The target was an amidase from Mycobacterium sp. 852002-40037_SCH5390672, possibly just one domain of it: MLRKQPAAVLAVSVLLLAACSQSRPVATTAAPTTAMSTAPAAPVHGNQVAIDGFAFEPASVTVAAGTTVTWTNRDEEPHTVAASDGSFHSPGMGTGATFAHTFSTAGTFDYVCSIHPMMRGTVVVTG

The starting binder was a 124-residue nanobody: QVQLVESGGGLVQPGGSLRLSCAASGFISRIYYMAWFRQAPGKEREGVSWLGLRTGRTTYVDSVKDRFTISRHNANNTVYLQMNMLKPEDTAIYYCAAIEFESGSPYFDFSMYWGQGTQVTVSS

The two are predicted to dock like this:
């Protein structure tokens, strides 16, 4: 018997925590609304992450609290952005898809592609 | 709607080889990846290798690069994992997985289908 594990479409990704980290808000076919930043403007420089060659580039980004970070998938293969602590999870991201999340609280946020968990990244948020 | 059956596991000595097979059946037209995961005793399930069914692109975790090869046989919808130079740390239950995405949009849920697993034991 097959087990089906729908990936949580987050993300809206943006919204709420999944109770189950392997699924998640099967949120939307649309970009998450929290991808639209409502936080005070922070410098946009250094807050973009490409997904390219099965890697997050840069693998670590440092931003001030209140910054929105945007991921863009440049691979032909689909990927996700999934926080290890469950605090955000993108939907499946096809080629050219974007996902954004606003980091309101200082901390270190590790994430992976939930399809390819060896793909790792980190957002360091300074207060 | 997708069924996956693994076979080919067994007991092998260090340095040996095994070939795992995963026969896929059912409605497979929306499957983007076939993959192998493994779960060692007392550890979380981890990815091993992925095959993009539309692109043919293969990906491996570093610990198995140059030892494992994922491939497919289109005629019978079977994906293989050739495992060479096996080490005791490769001991695990190996699971076949299929990853389904909706076609035609960059923003989708995806679903993972899992087989039942096949045991690989590497010991002298």
């Amino acid at each position: 018997m097959l087990r089906k594990q729908p990936a949580a479409v987050l993300a809206v990704s943006v919204l709420l925590l999944a109770a189950c980290s392997q699924s998640r808000p099967v949120a939307t076919t649309a970009a998450p609304t929290t991808a639209m930043s409502t936080a005070p403007a922070a410098p946009v420089h250094g807050n973009q992450v490409a997904i390219d060659g099965f890697a997050f580039e840069p693998a670590s980004v440092t931003v001030a609290a209140g910054t929105t970070v945007t991921w863009t998938n440049r691979d032909e293969e689909p990927h996700t952005v999934a926080a290890s602590d469950g605090s955000f999870h993108s939907p499946g991201m096809g080629t050219g898809a974007t996902f954004a999340h606003t980091f309101s609280t200082a901390g270190t946020f590790d994430y992976v592609c939930s399809i390819h968990p060896m793909m790792r990244g980190t957002v360091v948020v300074t207060g | 709607q997708v069924q996956l059956v693994e076979s080919g596991g067994g007991l092998v000595q260090p340095g040996g080889s095994l070939r795992l097979s995963c026969a896929a059946s059912g409605f497979i037209s929306r499957i983007y990846y076939m993959a192998w995961f493994r779960q060692a005793p007392g550890k979380e399930r981890e990815g091993v290798s992925w095959l993009g069914l539309r692109t043919g692109r293969t990906t491996y975790v570093d610990s198995v690069k140059d030892r494992f090869t994922i491939s497919r046989h289109n005629a019978n919808n079977t994906v293989y994992l050739q495992m060479n130079m096996l080490k005791p740390e490769d001991t695990a239950i190996y699971y076949c997985a299929a990853i389904e995405f909706e076609s035609g949009s960059p923003y989708f849920d995806f679903s993972m289908y899992w087989g039942q697993g096949t045991q690989v034991t590497v010991s002298s």

Residues are numbered sequentially along each chain, without an antibody numbering scheme. All structures and outcomes here are computed predictions, untested by experiment.

The site centred on three target loops, Asp75 to Pro78, Pro91 to Thr95 and Ser114 to Met118. The binder's CDR1 lay against target Pro78, while CDR2 reached the acidic Asp75 to Glu77 stretch and the largely hydrophobic patch from Ile115 to Met118. CDR3 made backbone hydrogen bonds with target Gly92 and Gly94 and also touched the target's N-terminal segment. Each step mutated the best design so far, called the reference.

The first step changed binder Pro106 to Leu in CDR3. The proline had packed against target Ala97 and made a backbone hydrogen bond to Gly94. The substitution was predicted to be neutral for affinity, and the reference stood. The binder shifted, but leucine kept both contacts, suggesting that neither needed the proline ring.

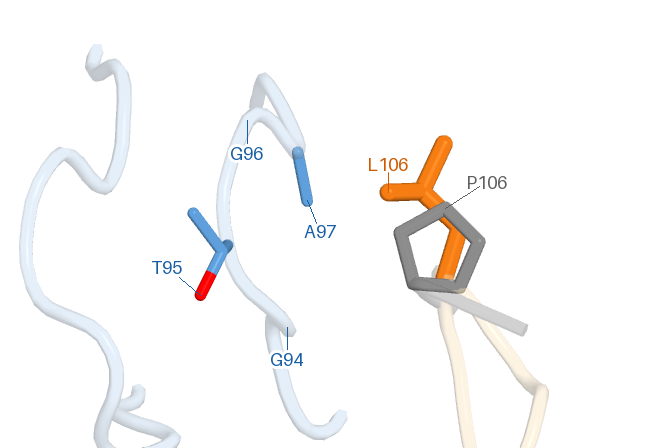
Pro106 to Leu beside target Gly94 to Ala97, with the old side chain gray, the new one orange and target residues blue. Throughout, dashed lines are the polar contacts of just the one model drawn; the description keeps to bonds found in a majority of the models.

Next came binder Tyr32 to Leu in CDR1, replacing a ring that rested on target Pro78. This form was modelled to grip the target about as tightly, and was set aside. Leucine found no lasting contact, so the ring's packing probably contributed little.

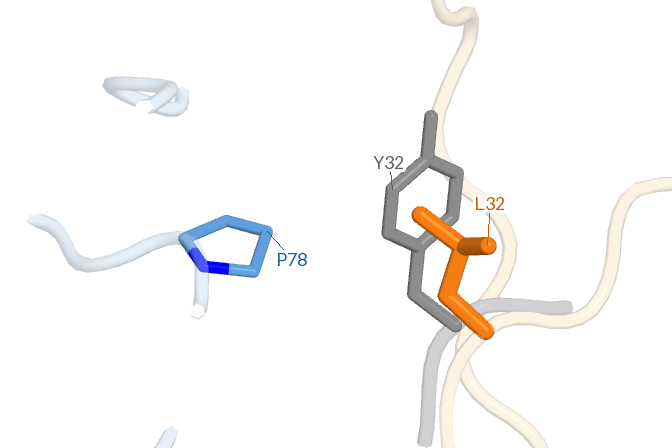
Tyr32 to Leu, with target Pro78.

Binder Tyr113, in CDR3, only grazed target Arg3, and the third step changed it to Gln. Predicted binding resembled that of the reference, which was retained. The binder moved and glutamine made no stable contact, as might be expected at the rim of an interface.

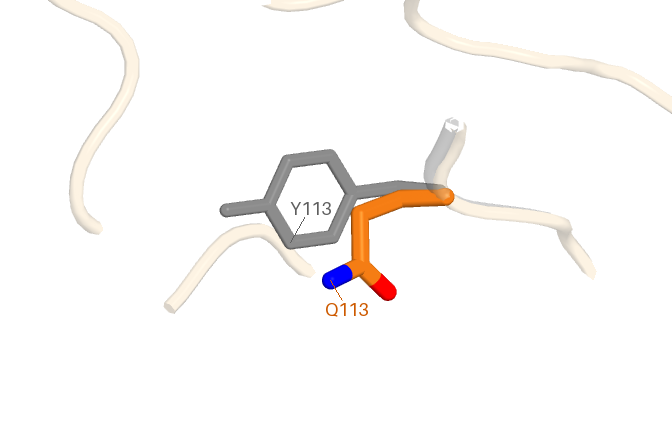
Tyr113 to Gln, with the old binder laid onto the new pose and no target residue near enough to draw.

The fourth step combined binder Pro106 to Leu with Phe110 to Val. The proline had contacted target Gly94 and Ala97, and the phenylalanine, also in CDR3, Thr80 and Ile115. The pair greatly enhanced predicted affinity and became the reference. Leu106 kept the proline's contacts, while Val110 touched only target Ile115. In the shifted pose, binder Tyr33 left target Glu77 and Pro78 and hydrogen-bonded to His116, and binder Arg57 gained a salt bridge to target Glu76. Leu106 alone had been neutral, pointing to either the valine or the combination, perhaps through a resettling of the loop.

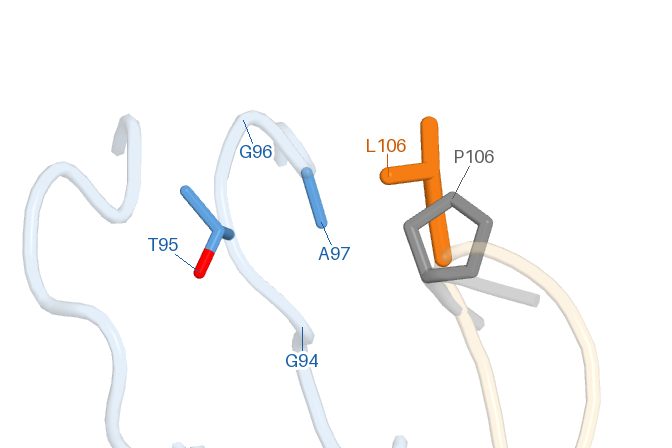
The Pro106 to Leu half of the pair, with target Gly94 to Ala97.

Binder Phe108 to Tyr followed. This CDR3 residue packed against target Pro78, Gly92, Met93 and Gly94, with a backbone hydrogen bond to Gly92. The tyrosine form was predicted to grip less tightly and was dropped. It kept the hydrogen bond but lost Met93 and Gly94. The added hydroxyl found no partner and may have been awkward to accommodate.

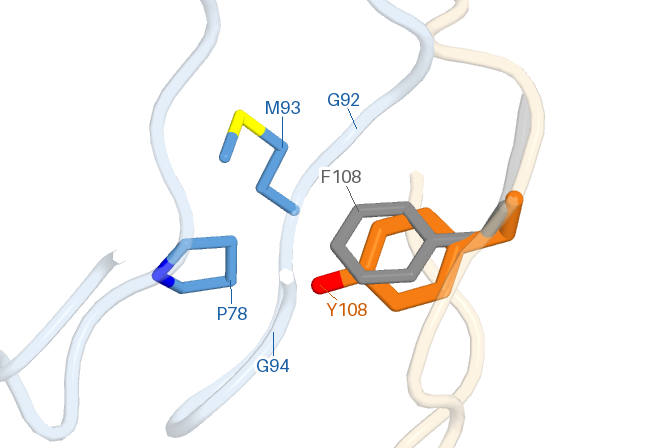
Phe108 to Tyr, with target Pro78 and Gly92 to Gly94.

The sixth step changed binder Ile99 to Tyr, at a CDR3 position with no consistent target contact. Computed binding trailed that of the reference, which stayed. Tyrosine packed on target Ile115 and hydrogen-bonded to its backbone, but the bonds from binder Tyr33 to target His116 and from binder Arg57 to target Glu76 disappeared. The two tyrosines may have competed for the same stretch of loop.

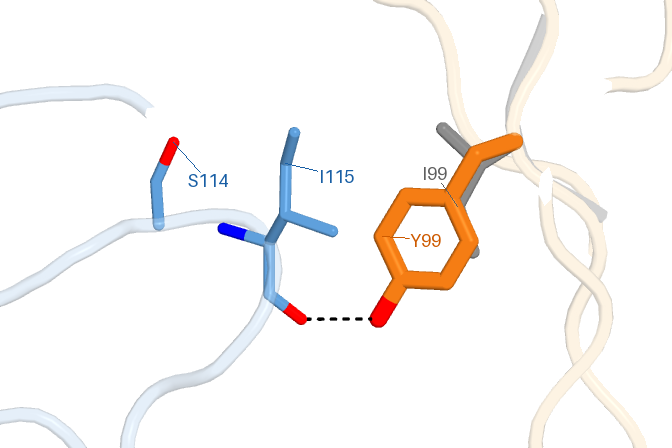
Ile99 to Tyr, with target Ser114 and Ile115.

Then came binder Tyr33 to Phe in CDR1. The tyrosine had packed against target Ile115 and His116 and hydrogen-bonded to the latter. The substitution reduced predicted affinity and was discarded. In a shifted pose, phenylalanine touched target Glu77 and Pro78 as well as Ile115 and His116, but could not make the hydrogen bond. Possibly a bulky ring sat comfortably here only when its hydroxyl was paired.

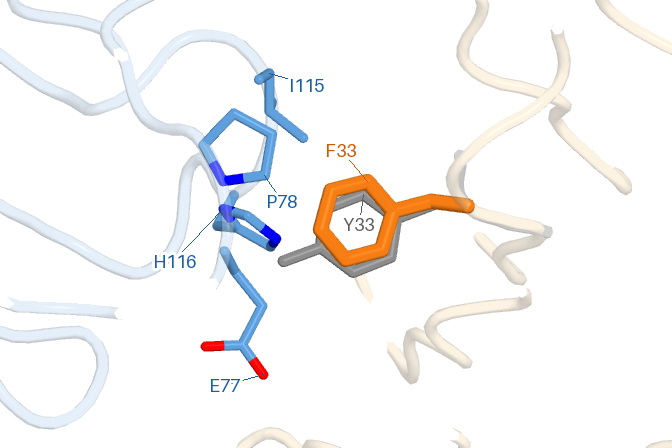
Tyr33 to Phe, with target Glu77, Pro78, Ile115 and His116 and the old binder laid onto the new pose.

The eighth step changed the same binder Tyr33 to Ile, again replacing the residue that met target Ile115 and His116. This form was expected to grip more tightly and became the reference. Isoleucine touched only target Pro78. As the binder shifted, its Trp50 regained target Pro117 and its Thr55 engaged target Glu76 and Glu77, although its Arg57 lost the bridge to Glu76. The tyrosine's hydrogen bond was thus dispensable, and a compact side chain may have let CDR2 seat better.

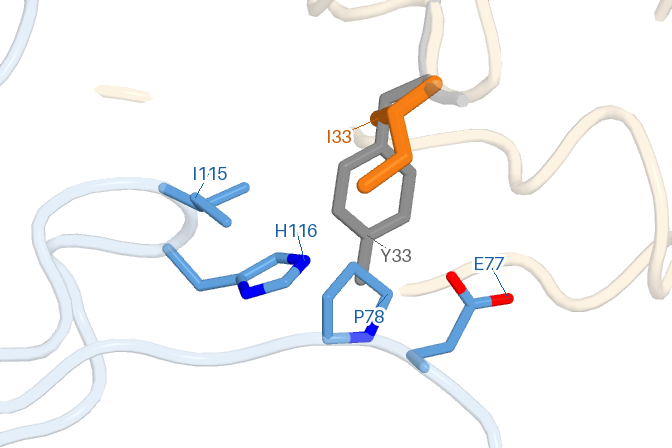
Tyr33 to Ile, with target Glu77, Pro78, Ile115 and His116 and the old binder laid onto the new pose.

Binder Phe108 to Tyr was then tried on this background, where the phenylalanine packed against target Pro78, Gly92 and Met93. Predicted binding fell short of the reference, so Phe108 remained. Tyrosine kept the backbone bond to target Gly92 and touched Gly94, but left Pro78 and Met93, again suggesting a poor fit for the hydroxyl.

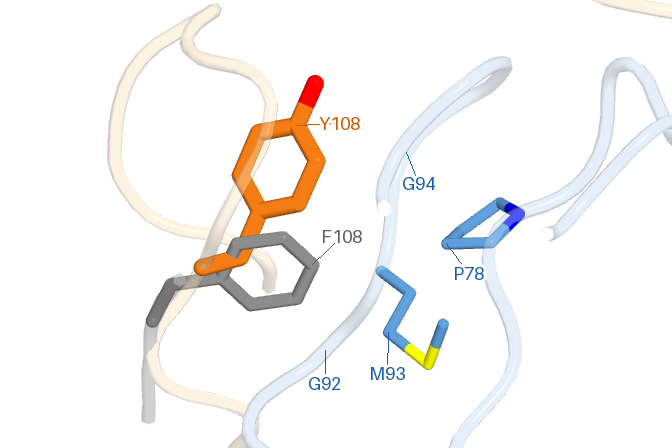
Phe108 to Tyr on the Ile33 background, with target Pro78 and Gly92 to Gly94.

The tenth step replaced that same ring, changing binder Phe108 to His. The substitution left predicted affinity about level and was not kept. Histidine retained only the backbone bond to target Gly92, while small gains appeared elsewhere, including a salt bridge from binder Arg57 to target Asp75. Lost packing alone therefore seemed not to explain tyrosine's penalty; its greater length was a likelier cause.

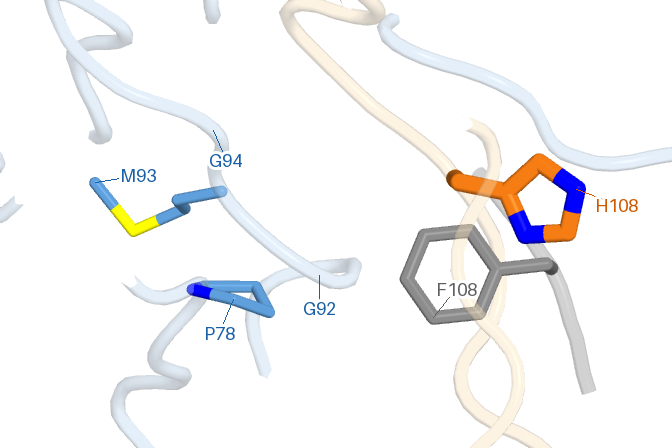
Phe108 to His, with target Pro78 and Gly92 to Gly94.

Binder Asp109 to Tyr and Val110 to Phe came together next. The aspartate had no regular target contact, and the valine packed on target Ile115. This form was modelled to grip just as tightly, leaving the reference unchanged. The pose shifted, Tyr109 found no partner, and Phe110 touched target Thr80 and Ile115. Phenylalanine was tolerated in this company, which argued against a simple rule that position 110 must be small.

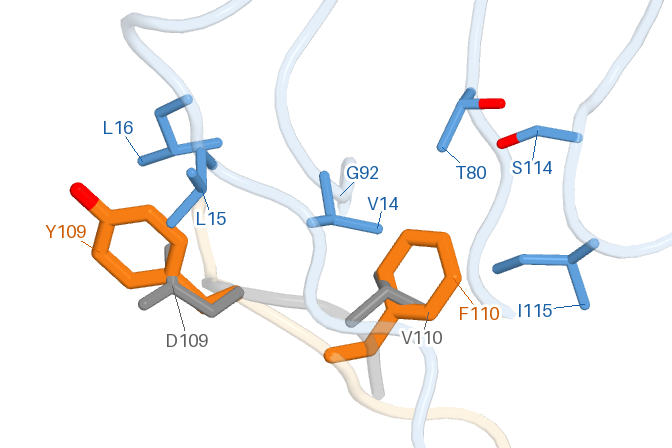
Asp109 to Tyr and Val110 to Phe, with target residues including Thr80, Gly92, Ser114 and Ile115 and the old binder laid onto the new pose.

The twelfth step changed binder Arg54 to Gln, at a CDR2 position that held no steady contact. Computed binding matched that of the reference, and the arginine stayed. Glutamine made no contact either, although the binder shifted and its Thr55 let go of target Glu76 and Glu77. This positive charge apparently added little, despite the acidic loop nearby.

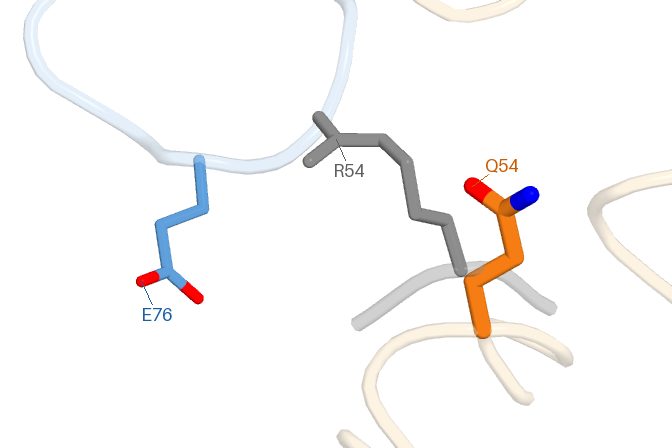
Arg54 to Gln, with target Glu76.

Binder Ile99 to Tyr was then revisited, with the isoleucine now just brushing target Ile115. The substitution enhanced predicted affinity and was carried forward. Tyrosine again packed on target Ile115 and hydrogen-bonded to its backbone, and in the shifted pose binder Thr55 added packing on target Glu77. The only sequence difference from the earlier attempt was Ile33 in place of Tyr33, so the smaller residue had probably made room for Tyr99.

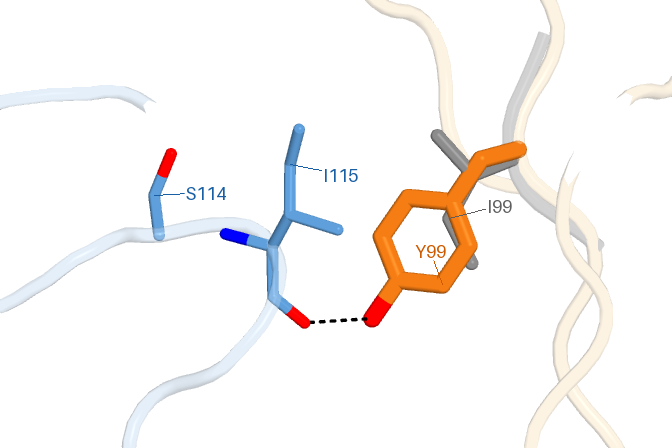
Ile99 to Tyr on the Ile33 background, with target Ser114 and Ile115 and the old binder laid onto the new pose.

The fourteenth step changed binder Ser103 to Gly, at a CDR3 position with no persistent hold on the target. The glycine form was predicted to grip more tightly and became the reference. Glycine made no contact itself, but binder Arg57 regained its salt bridge to target Glu76 and binder Phe101 packed on target Ile115, while binder Tyr107 lost packing on target Thr98. Added backbone freedom may have helped the loop settle, though the contacts gave no direct explanation.

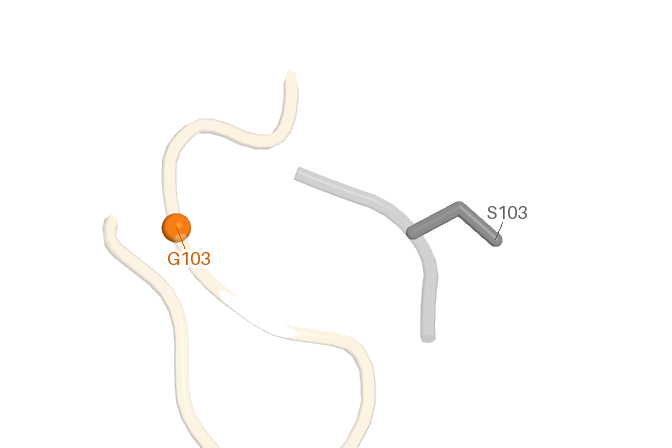
Ser103 to Gly, with the old binder laid onto the new pose and no target residue near enough to draw.

Binder Thr58 to Tyr was next paired with Tyr107 to Leu. The CDR2 threonine scarcely reached target Phe54, whereas the CDR3 tyrosine packed on target Pro91 and Ala97 and hydrogen-bonded to the Thr98 backbone. Predicted binding trailed that of the reference, and neither mutation was kept. Tyr58 still only skimmed target Phe54, and Leu107 packed on target Pro91 and Met93 without the hydrogen bond. Losing that bond was a plausible cause, but the two mutations were not tested separately.

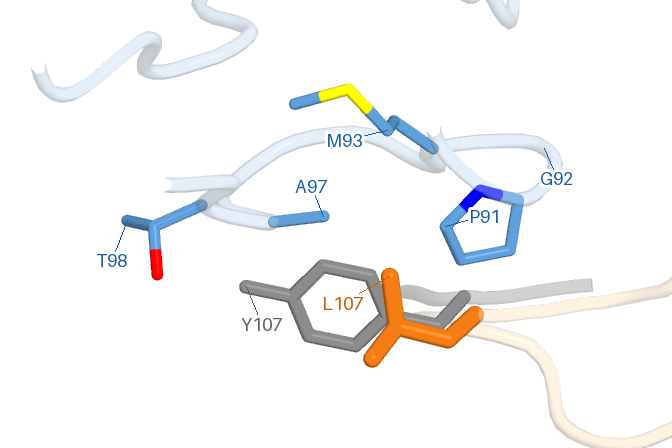
The Tyr107 to Leu half of the pair, with target Pro91 to Met93, Ala97 and Thr98 and the old binder laid onto the new pose.

The sixteenth step changed binder Tyr113 to Phe, where the tyrosine now lay against target Lys4. The substitution was neutral for predicted affinity, and the reference held. Phenylalanine kept no stable contact, which, like the earlier glutamine, suggested an undemanding position.

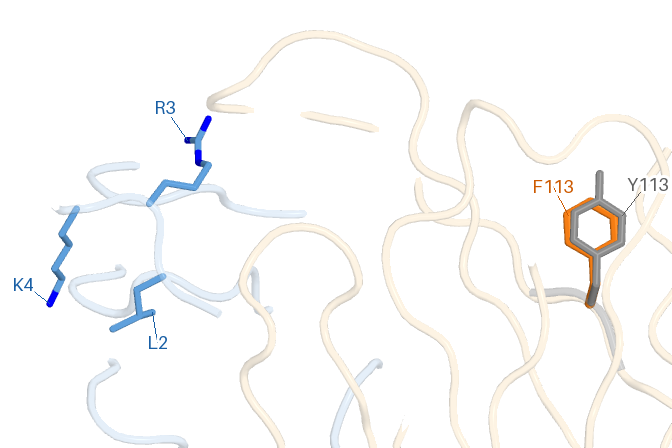
Tyr113 to Phe, with target Leu2, Arg3 and Lys4.

The best design overall carried Tyr33 to Ile, Ile99 to Tyr, Ser103 to Gly, Pro106 to Leu and Phe110 to Val. It was predicted to bind far better than the starting nanobody, with a confidently modelled interface.

Its sequence was: QVQLVESGGGLVQPGGSLRLSCAASGFISRIYIMAWFRQAPGKEREGVSWLGLRTGRTTYVDSVKDRFTISRHNANNTVYLQMNMLKPEDTAIYYCAAYEFEGGSLYFDVSMYWGQGTQVTVSS

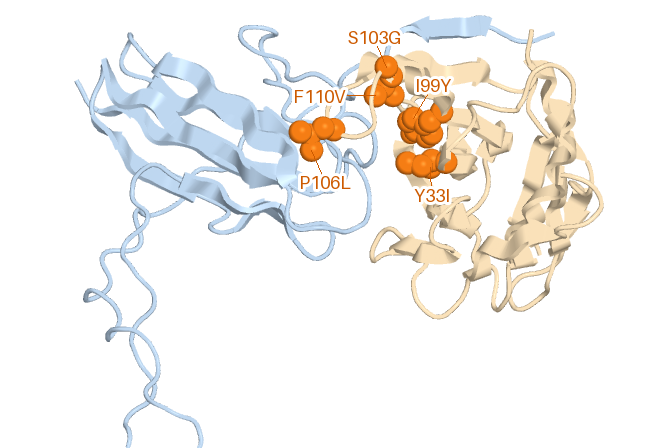
The final complex, with the target pale blue, the binder pale orange and side chains that differ from the start shown as orange spheres.

Taken together, the predictions favored a binder that surrounded target Ile115, with Tyr99 and Trp50 hydrogen-bonding to its backbone and the hydrophobic Phe101 and Val110 against it. A compact aliphatic residue at binder position 33 suited target Pro78. Along the target's Gly92 to Thr98 stretch, the favored CDR3 had backbone bonds from Leu106 and Phe108, a ring no longer than phenylalanine at 108, and probably tyrosine at 107. Glycine was preferred to serine at 103, and Leu106 with Val110 was favored as a pair. The polar Thr55 and positive Arg57 of the binder complemented target Glu76 and Glu77, though they, like Trp50 and Phe101, were never varied.

Binder positions 32, 54 and 113 tolerated the changes tried, and the contacts with the target's N-terminal segment were largely untested. The predictions argued against phenylalanine at 33, tyrosine at 108, tyrosines at both 33 and 99, and the pairing of Tyr58 with Leu107.